The starting design is a 94-residue minibinder that lays its fourth strand along a strand of the target, while its first and third helices meet the helical region at the target's N-terminus. The target is the FMN-binding split barrel domain of a general stress protein from Eubacteriales.

Target: MLKPEEIIAARILMNTNEVFLSSVGAGGGPRSSIITKLRSEGHNVIYFGAPINSQKVQNIRQNQNASICYYSGSDSITLLGRVEFVTDNTLRKQLWHEWCKKTNAIALNEYDFCPMKFTTTEATFWIRNKLSTFTYE

Starting design: MVLAEIEVEAGGQRWRIEVYRDEDTGRRYISVENLDTGDRPRFSVEDAKAALRELYPDDPELMSALARSDELDDDDEEALARRLAAAFAALFLD

Modelled complex:
């Protein structure tokens, strides 16, 4: 059964341009960075991109486990999940166009652009002063 | 099959809220799409009803519509769909 917190988390994400990604670095330590959200399907799927040689891309190549955090006011959302690289050419072109729009056409070649898909397996919400946790299969 | 649809511009972006029946399963869904970004969360109608009861318990027209939904026929189904689409538009576009 869907809880109101999940609807609120989806709404907040739709109104969020940047989120915090944590990836697993060498030696198992976390690396957190700001990423530009390109597209989302509720809080369950988030598409983002980075330069292909960035540290977060290298971390994800070695360990697909990651987390995403975002917030609005006193409401906060923490997502645990896995990252996959986007290989579908049509979707890659759509994400590239969104990247150019949201980053004000930063001079990055499409070949240096690395689109990724985060899929949520667990969510923790601090929403309306209430802590809740949801697990997804 | 689309049972209800609202398109609106808010915050300089275009939005589409749909209630539709999935042709393969027959289950009904509500989706909220930002047409400029492609963000499109989707919820089952049953889940949306449950969440709206918790979010808007003090809206008598919505609560009455939700209470009647257990006795749906085709005309009642489309009326409920329009109410749900309107409620989600208000929820997402404030």
């Amino acid at each position: 059964m869907l809880k109101p917190e999940e609807i609120i988390a989806a709404r907040i994400l739709m109104n969020t341009n940047e989120v915090f990604l944590s990836s697993v670095g060498a030696g198992g330590g976390p690396r957190s960075s700001i990423i530009t959200k390109l597209r989302s399907e509720g809080h369950n799927v988030i598409y983002f991109g980075a330069p292909i040689n960035s540290q977060k891309v290298q971390n994800i190549r070695q360990n697909q486990n990651a987390s995403i955090c975002y917030y609005s006011g006193s409401d906060s959302i923490t997502l645990l999940g896995r990252v996959e690289f986007v290989t579908d050419n049509t979707l890659r072109k759509q994400l590239w166009h969104e990247w150019c729009k949201k980053t004000n056409a930063i001079a990055l070649n499409e070949y240096d652009f690395c689109p990724m898909k985060f899929t949520t397996t667990e969510a923790t919400f601090w929403i309306r002063n209430k802590l809740s946790t949801f697990t997804y299969e | 099959m689309v049972l209800a649809e609202i398109e609106v511009e808010a915050g300089g972006q275009r939005w589409r809220i749909e209630v539709y029946r999935d042709e393969d399963t027959g289950r009904r869904y509500i989706s909220v799409e930002n047409l400029d970004t492609g963000d499109r969360p989707r919820f089952s109608v049953e889940d949306a009803k449950a969440a709206l009861r918790e979010l808007y318990p003090d809206d008598p027209e919505l609560m009455s519509a939700l209470a009647r939904s257990d006795e749906l026929d085709d005309d009642d189904e489309e009326a409920l769909a329009r109410r749900l689409a309107a409620a989600f538009a208000a929820l997402f576009l404030d």

Binder R40 pairs backbone to backbone with target S40. Binder W15, V32, D39, P41 and F92 gather around target M14, and the binder's first helix covers target M1, L2, P4 and I7. All structures here are computed, and every effect comes from comparing modelled interfaces, with nothing measured. Each trial alters the working design, meaning the best so far, and substitutions always refer to the binder.

## Trial 1: Loops and helices

What happens when D36→H, L55→F, L91→E and D94→R are made together?

Prediction: Binding is reduced, and no reliable pose emerges. Previously, binder L55 rested on target P4, D36 and L91 made backbone hydrogen bonds to target K101 and R11 respectively, and D94 grazed R11. No single substitution can be blamed.

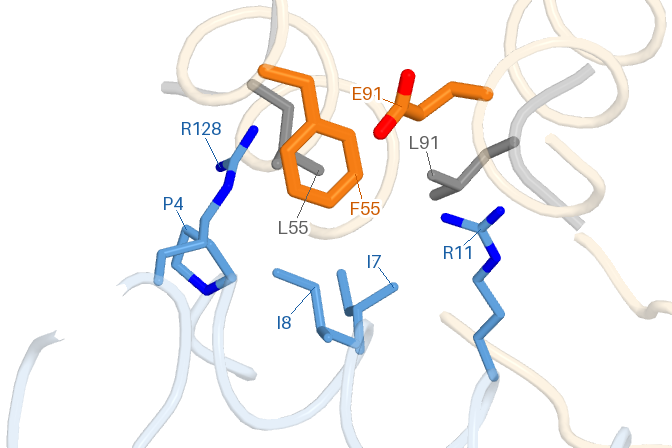
L55→F and L91→E near target P4, I7, I8, R11 and R128, with old side chains gray, new ones orange and target residues blue. Each close-up shows one of several predicted models, with close polar atoms joined by dashes; the text goes by what most predictions agree on, which may be fewer bonds.

## Trial 2: The second helix

Does L66→V, a shorter, branched side chain, make a difference?

Prediction: It reduces binding and leaves the pose uncertain. Binder L66 has no steady target contact, so the interface offers no explanation. Valine suits helices less well than leucine and may unsettle the fold.

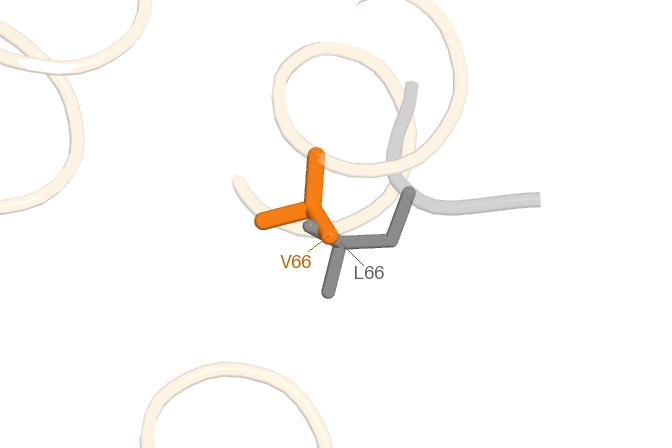
L66→V, with no target residue close enough to draw.

## Trial 3: Loop position 36

What does removing a negative charge with D36→S do?

Prediction: Binding is essentially unchanged. Serine keeps the backbone hydrogen bond to target K101, which presumably needs no particular side chain, and binder P41 picks up target A10. The starting sequence remains the working design.

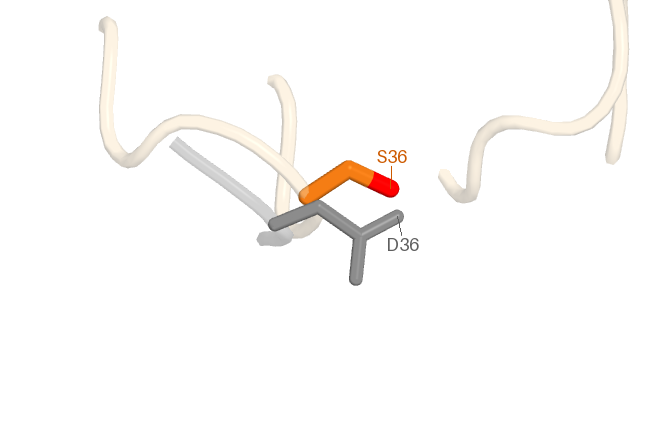
D36→S, with no target residue within drawing range.

## Trial 4: The first strand

How does the slightly larger side chain of V2→I fare?

Prediction: Binding stays about the same, although the variant's pose is uncertain. Binder V2 has no steady contact with the target, and the substitution is not kept.

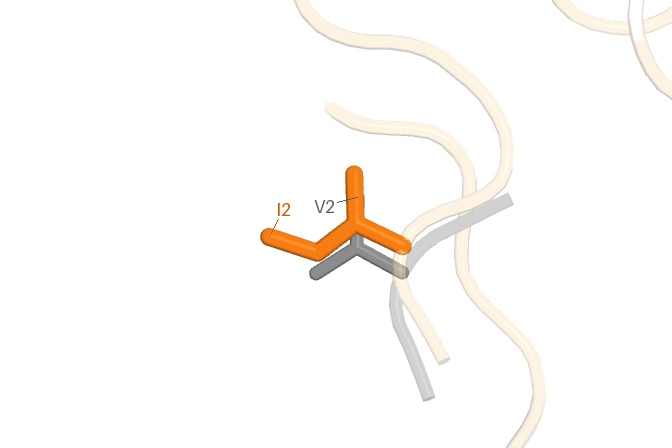
V2→I, with no target residue near enough to show.

## Trial 5: The fourth strand

What follows from P41→F, which puts an aromatic ring on the pairing strand?

Prediction: Binding is improved. Proline touched target M14, whereas phenylalanine reaches target L2, I7, A10 and G42. Next door, binder R40 gains a salt bridge to target E41 and a backbone hydrogen bond with target G42, though binder V32, F43 and A50 each give up a contact.

The ring probably fills a largely nonpolar pocket, and removing proline may let the strands pair further. P41→F enters the working design.

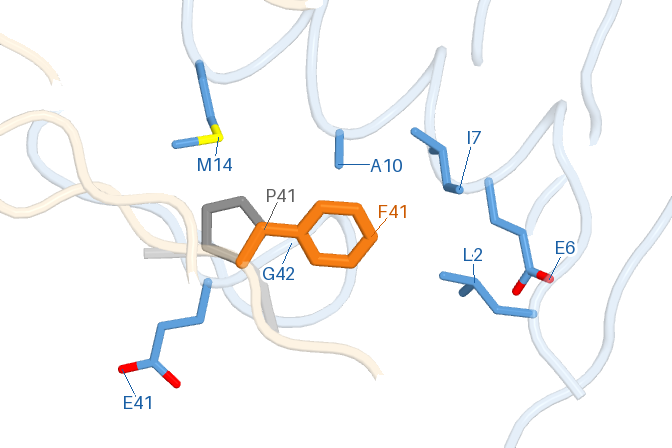
P41→F among target L2, I7, A10, M14, E41 and G42.

## Trial 6: Strand, loop and first helix

What is the combined effect of E33→I, T37→I, A51→R and E54→F?

Prediction: Binding is greatly reduced, with no dependable pose. Binder A51 and E54 lay against target P4, and E54 formed a salt bridge with target R128, while E33 and T37 made only glancing contacts. Crowding at P4 or losing the salt bridge could contribute, but neither is tested separately.

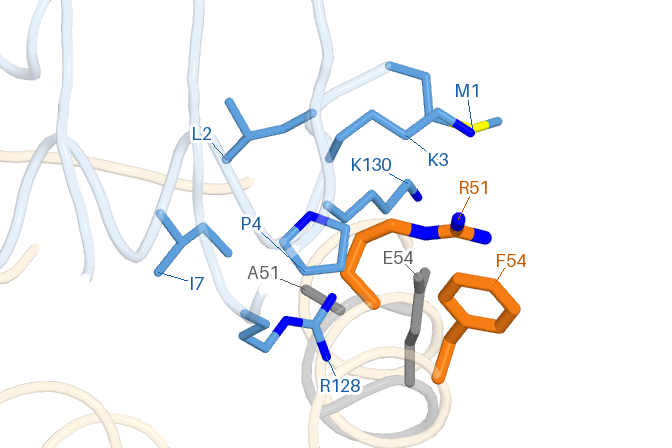
A51→R and E54→F, laid onto the earlier design's pose, near target M1, L2, K3, P4, I7 and R128.

## Trial 7: Around the nonpolar contacts

How does the design respond to V32→T, N34→L, L55→M and F88→R?

Prediction: A large reduction in binding follows, and the pose cannot be trusted. Binder V32 and N34 brushed target M14, L55 lay against target P4, I8 and R128, and F88 touched target I7. A charged arginine beside that isoleucine is one plausible cause among the four.

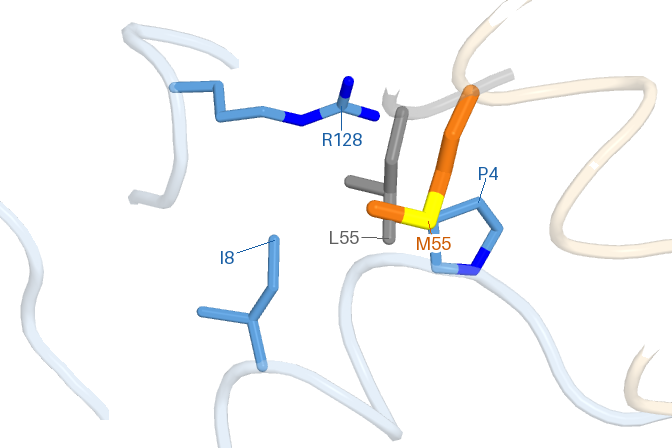
L55→M beside target P4, I8 and R128.

## Trial 8: Another ring at 41

What does F41→H do at this position?

Prediction: Binding is sharply reduced, and the pose becomes uncertain. Histidine is smaller and more polar than the phenylalanine that sat among target L2, I7, A10 and G42. Since proline and histidine both do worse, the pocket seems to favor a large nonpolar ring.

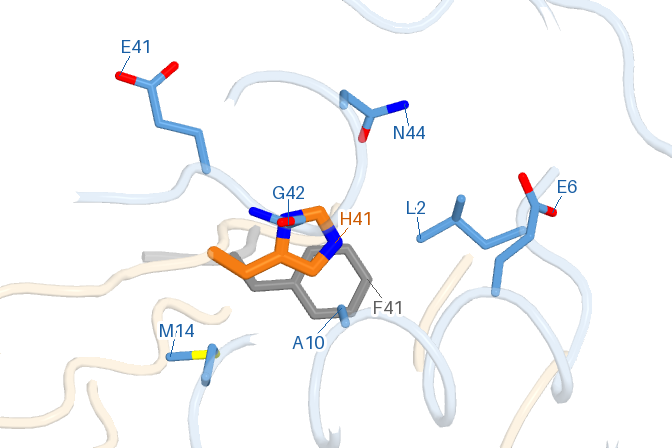
F41→H near target L2, E6, A10, M14, E41 and G42.

## Trial 9: Facing the N-terminus

What comes of the much bulkier D47→W?

Prediction: Binding is greatly reduced, without a reliable pose. Binder D47 nestled against target M1 and L2 and hydrogen-bonded to the L2 backbone. Tryptophan cannot accept that bond through its side chain and may be too large here.

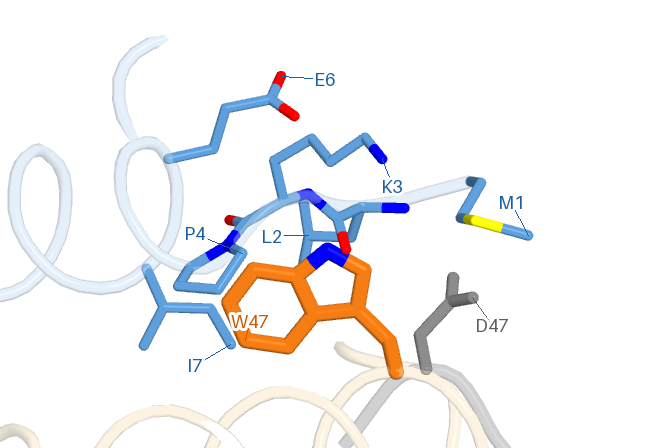
D47→W, laid onto the earlier design's pose, near target M1, L2, K3, P4, E6 and I7.

## Trial 10: A longer acid

And what about D47→E, which adds one carbon?

Prediction: Binding is effectively unchanged. Glutamate retains the contacts with target M1 and L2 and the hydrogen bond, although binder F43 loses touch with L2. Either acid appears able to serve the exposed backbone, and the working design keeps D47.

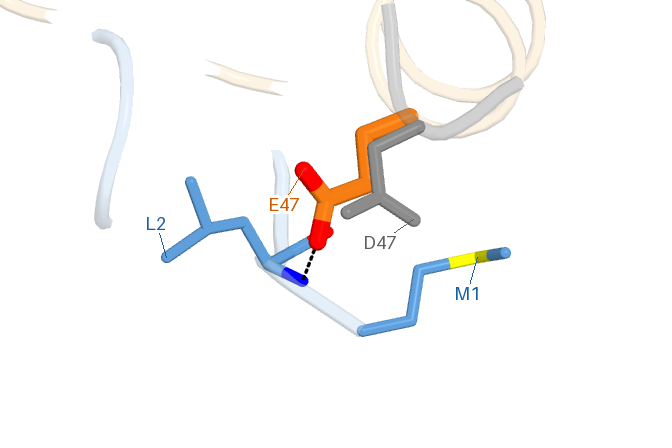
D47→E beside target M1 and L2.

## Trial 11: Hydrophobic replacements

What do N34→Y, R40→L, D47→V and A51→I do as a set?

Prediction: Together they reduce binding greatly and yield no convincing pose. Leucine cannot reproduce binder R40's salt bridge to target E41, nor valine the side-chain hydrogen bond from D47 to target L2. Binder N34 and A51 bordered target M14 and P4 respectively. The share of each substitution is unknown.

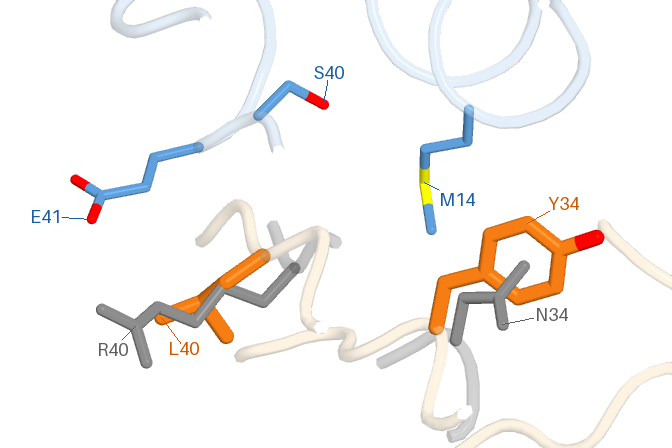
R40→L and N34→Y near target M14, S40 and E41.

## Trial 12: An amide at 39

What is the effect of D39→N, similar in shape but uncharged?

Prediction: Binding is strongly reduced, and the pose is in doubt. Binder D39 touched target M14, formed a salt bridge with target K37 and hydrogen-bonded to the backbone of target S40. Asparagine cannot form the salt bridge, but this trial alone does not establish the cause.

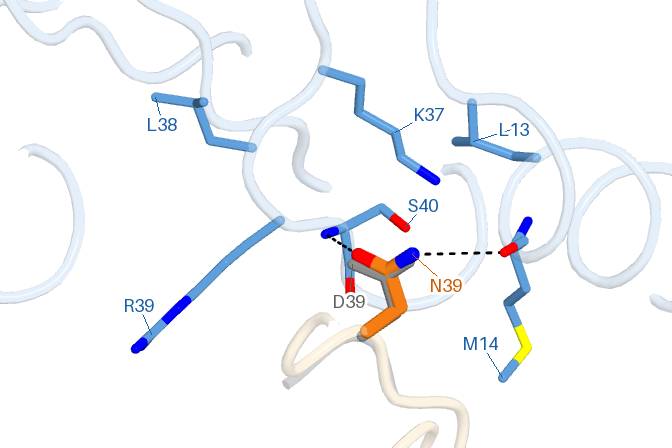
D39→N near target L13, M14, K37, L38, R39 and S40.

## Trial 13: A hydroxyl at 39

How does D39→S, also uncharged, compare?

Prediction: Here binding is improved. Serine gives up the salt bridge but keeps the M14 contact and the bond to the target S40 backbone, while fitting against S40 and adding a second hydrogen bond to it. Elsewhere, binder L91 gains target R11 and L55 loses target I8.

Charge is therefore unlikely to be essential. A small hydroxyl may find a geometry that asparagine's amide cannot. D39→S joins P41→F in the working design.

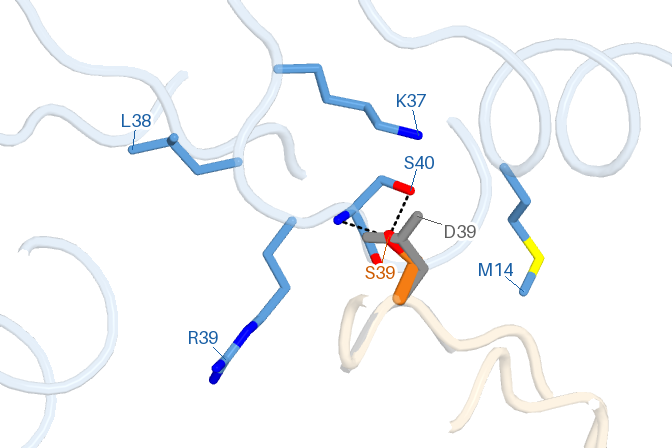
D39→S near target M14, K37, L38, R39 and S40.

## Trial 14: The third helix

What does one extra hydroxyl, from F92→Y, do?

Prediction: Binding is reduced by a wide margin. Phenylalanine lay against target I7, R11 and M14, and tyrosine keeps only the first two. Binder L91 also loses R11, while L55 regains target I8. The polar tip may sit poorly on this mostly nonpolar patch and shift the ring.

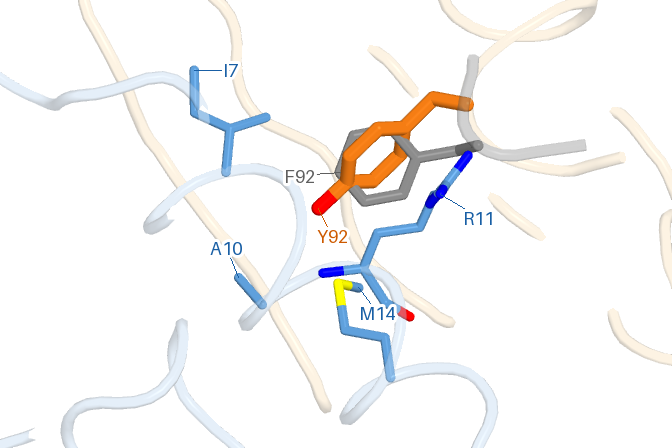
F92→Y near target I7, A10, R11 and M14.

## Trial 15: The neighboring position

Does moving the side-chain branch with L91→I matter?

Prediction: Binding is about unchanged. Leucine rested against target R11 and isoleucine only skims it, suggesting that this contact contributes little. The working design keeps L91.

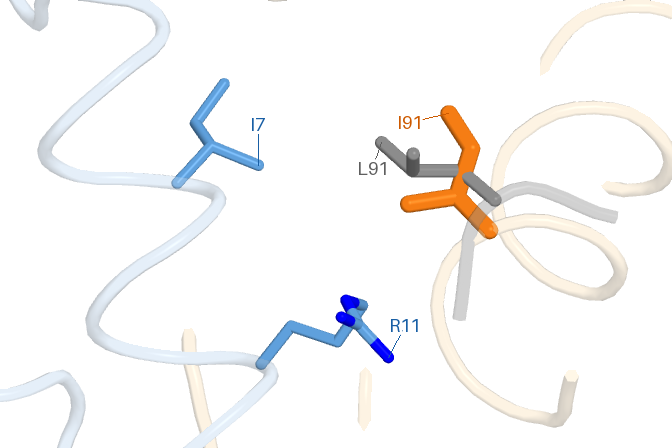
L91→I near target I7 and R11.

## Trial 16: Charged helix positions

What happens when E46→S, R53→A and E77→A accompany L91→I?

Prediction: The combination improves binding and is kept. None of the three charged residues had a steady target contact. Now binder S46 grazes target M1, and I91 again just skims target R11.

The first helix seems to resettle: binder D47 trades its packing on target L2 for a backbone-to-backbone bond, A51 gains target K3, L55 gains target I7, and E54 is no longer close to the like-charged target E5. Binder F92 loses I7. Because L91→I was neutral alone, the gain probably involves the other substitutions, perhaps indirectly, but none can be singled out.

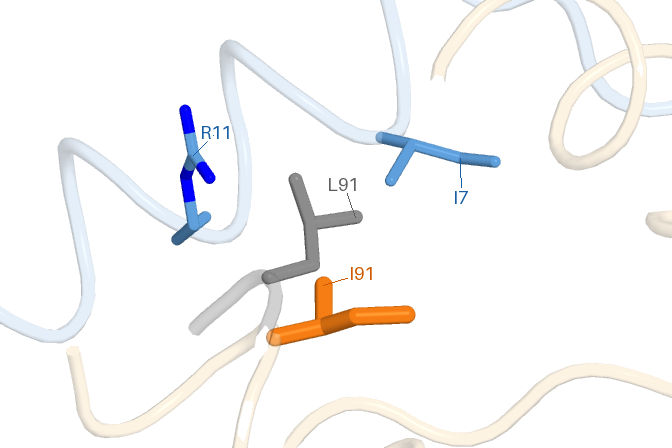
L91→I in the combined variant, near target I7 and R11.

## What the target favors

The best design carries D39→S, P41→F, E46→S, R53→A, E77→A and L91→I. Its predicted binding is greatly improved over the start, and its interface is modelled with confidence.

Final design: MVLAEIEVEAGGQRWRIEVYRDEDTGRRYISVENLDTGSRFRFSVSDAKAALAELYPDDPELMSALARSDELDDDDAEALARRLAAAFAAIFLD

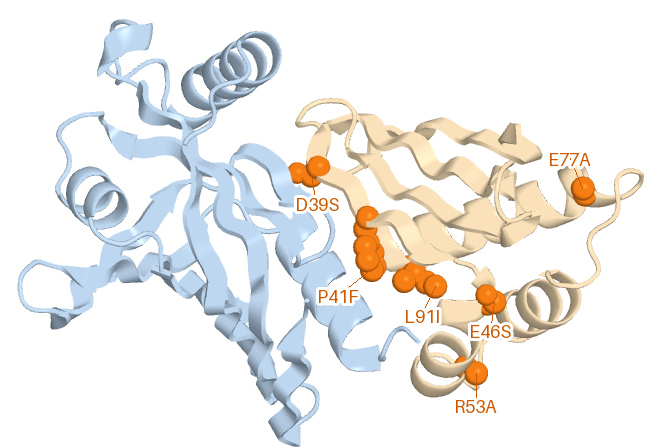
The whole final complex, with the target pale blue, the binder pale orange and side chains that differ from the start as orange spheres.

The predictions favor a binder strand paired with target S40 and G42. Along it, position 39 does best with a small hydroxyl, R40 supplies a salt bridge to target E41, and position 41 needs a large nonpolar ring among target L2, I7 and A10.

Around that strand, binder W15, V32 and F92 cover target M14, and either acid at 47 suits the target L2 backbone. Binder A51, E54 and L55 cover target P4, with E54 pairing with target R128, though these three and R40 are changed only in groups.

The predictions argue against polar rings at 41 and 92, asparagine at 39 and tryptophan at 47. They also caution against valine at 66, even though it lies away from the interface.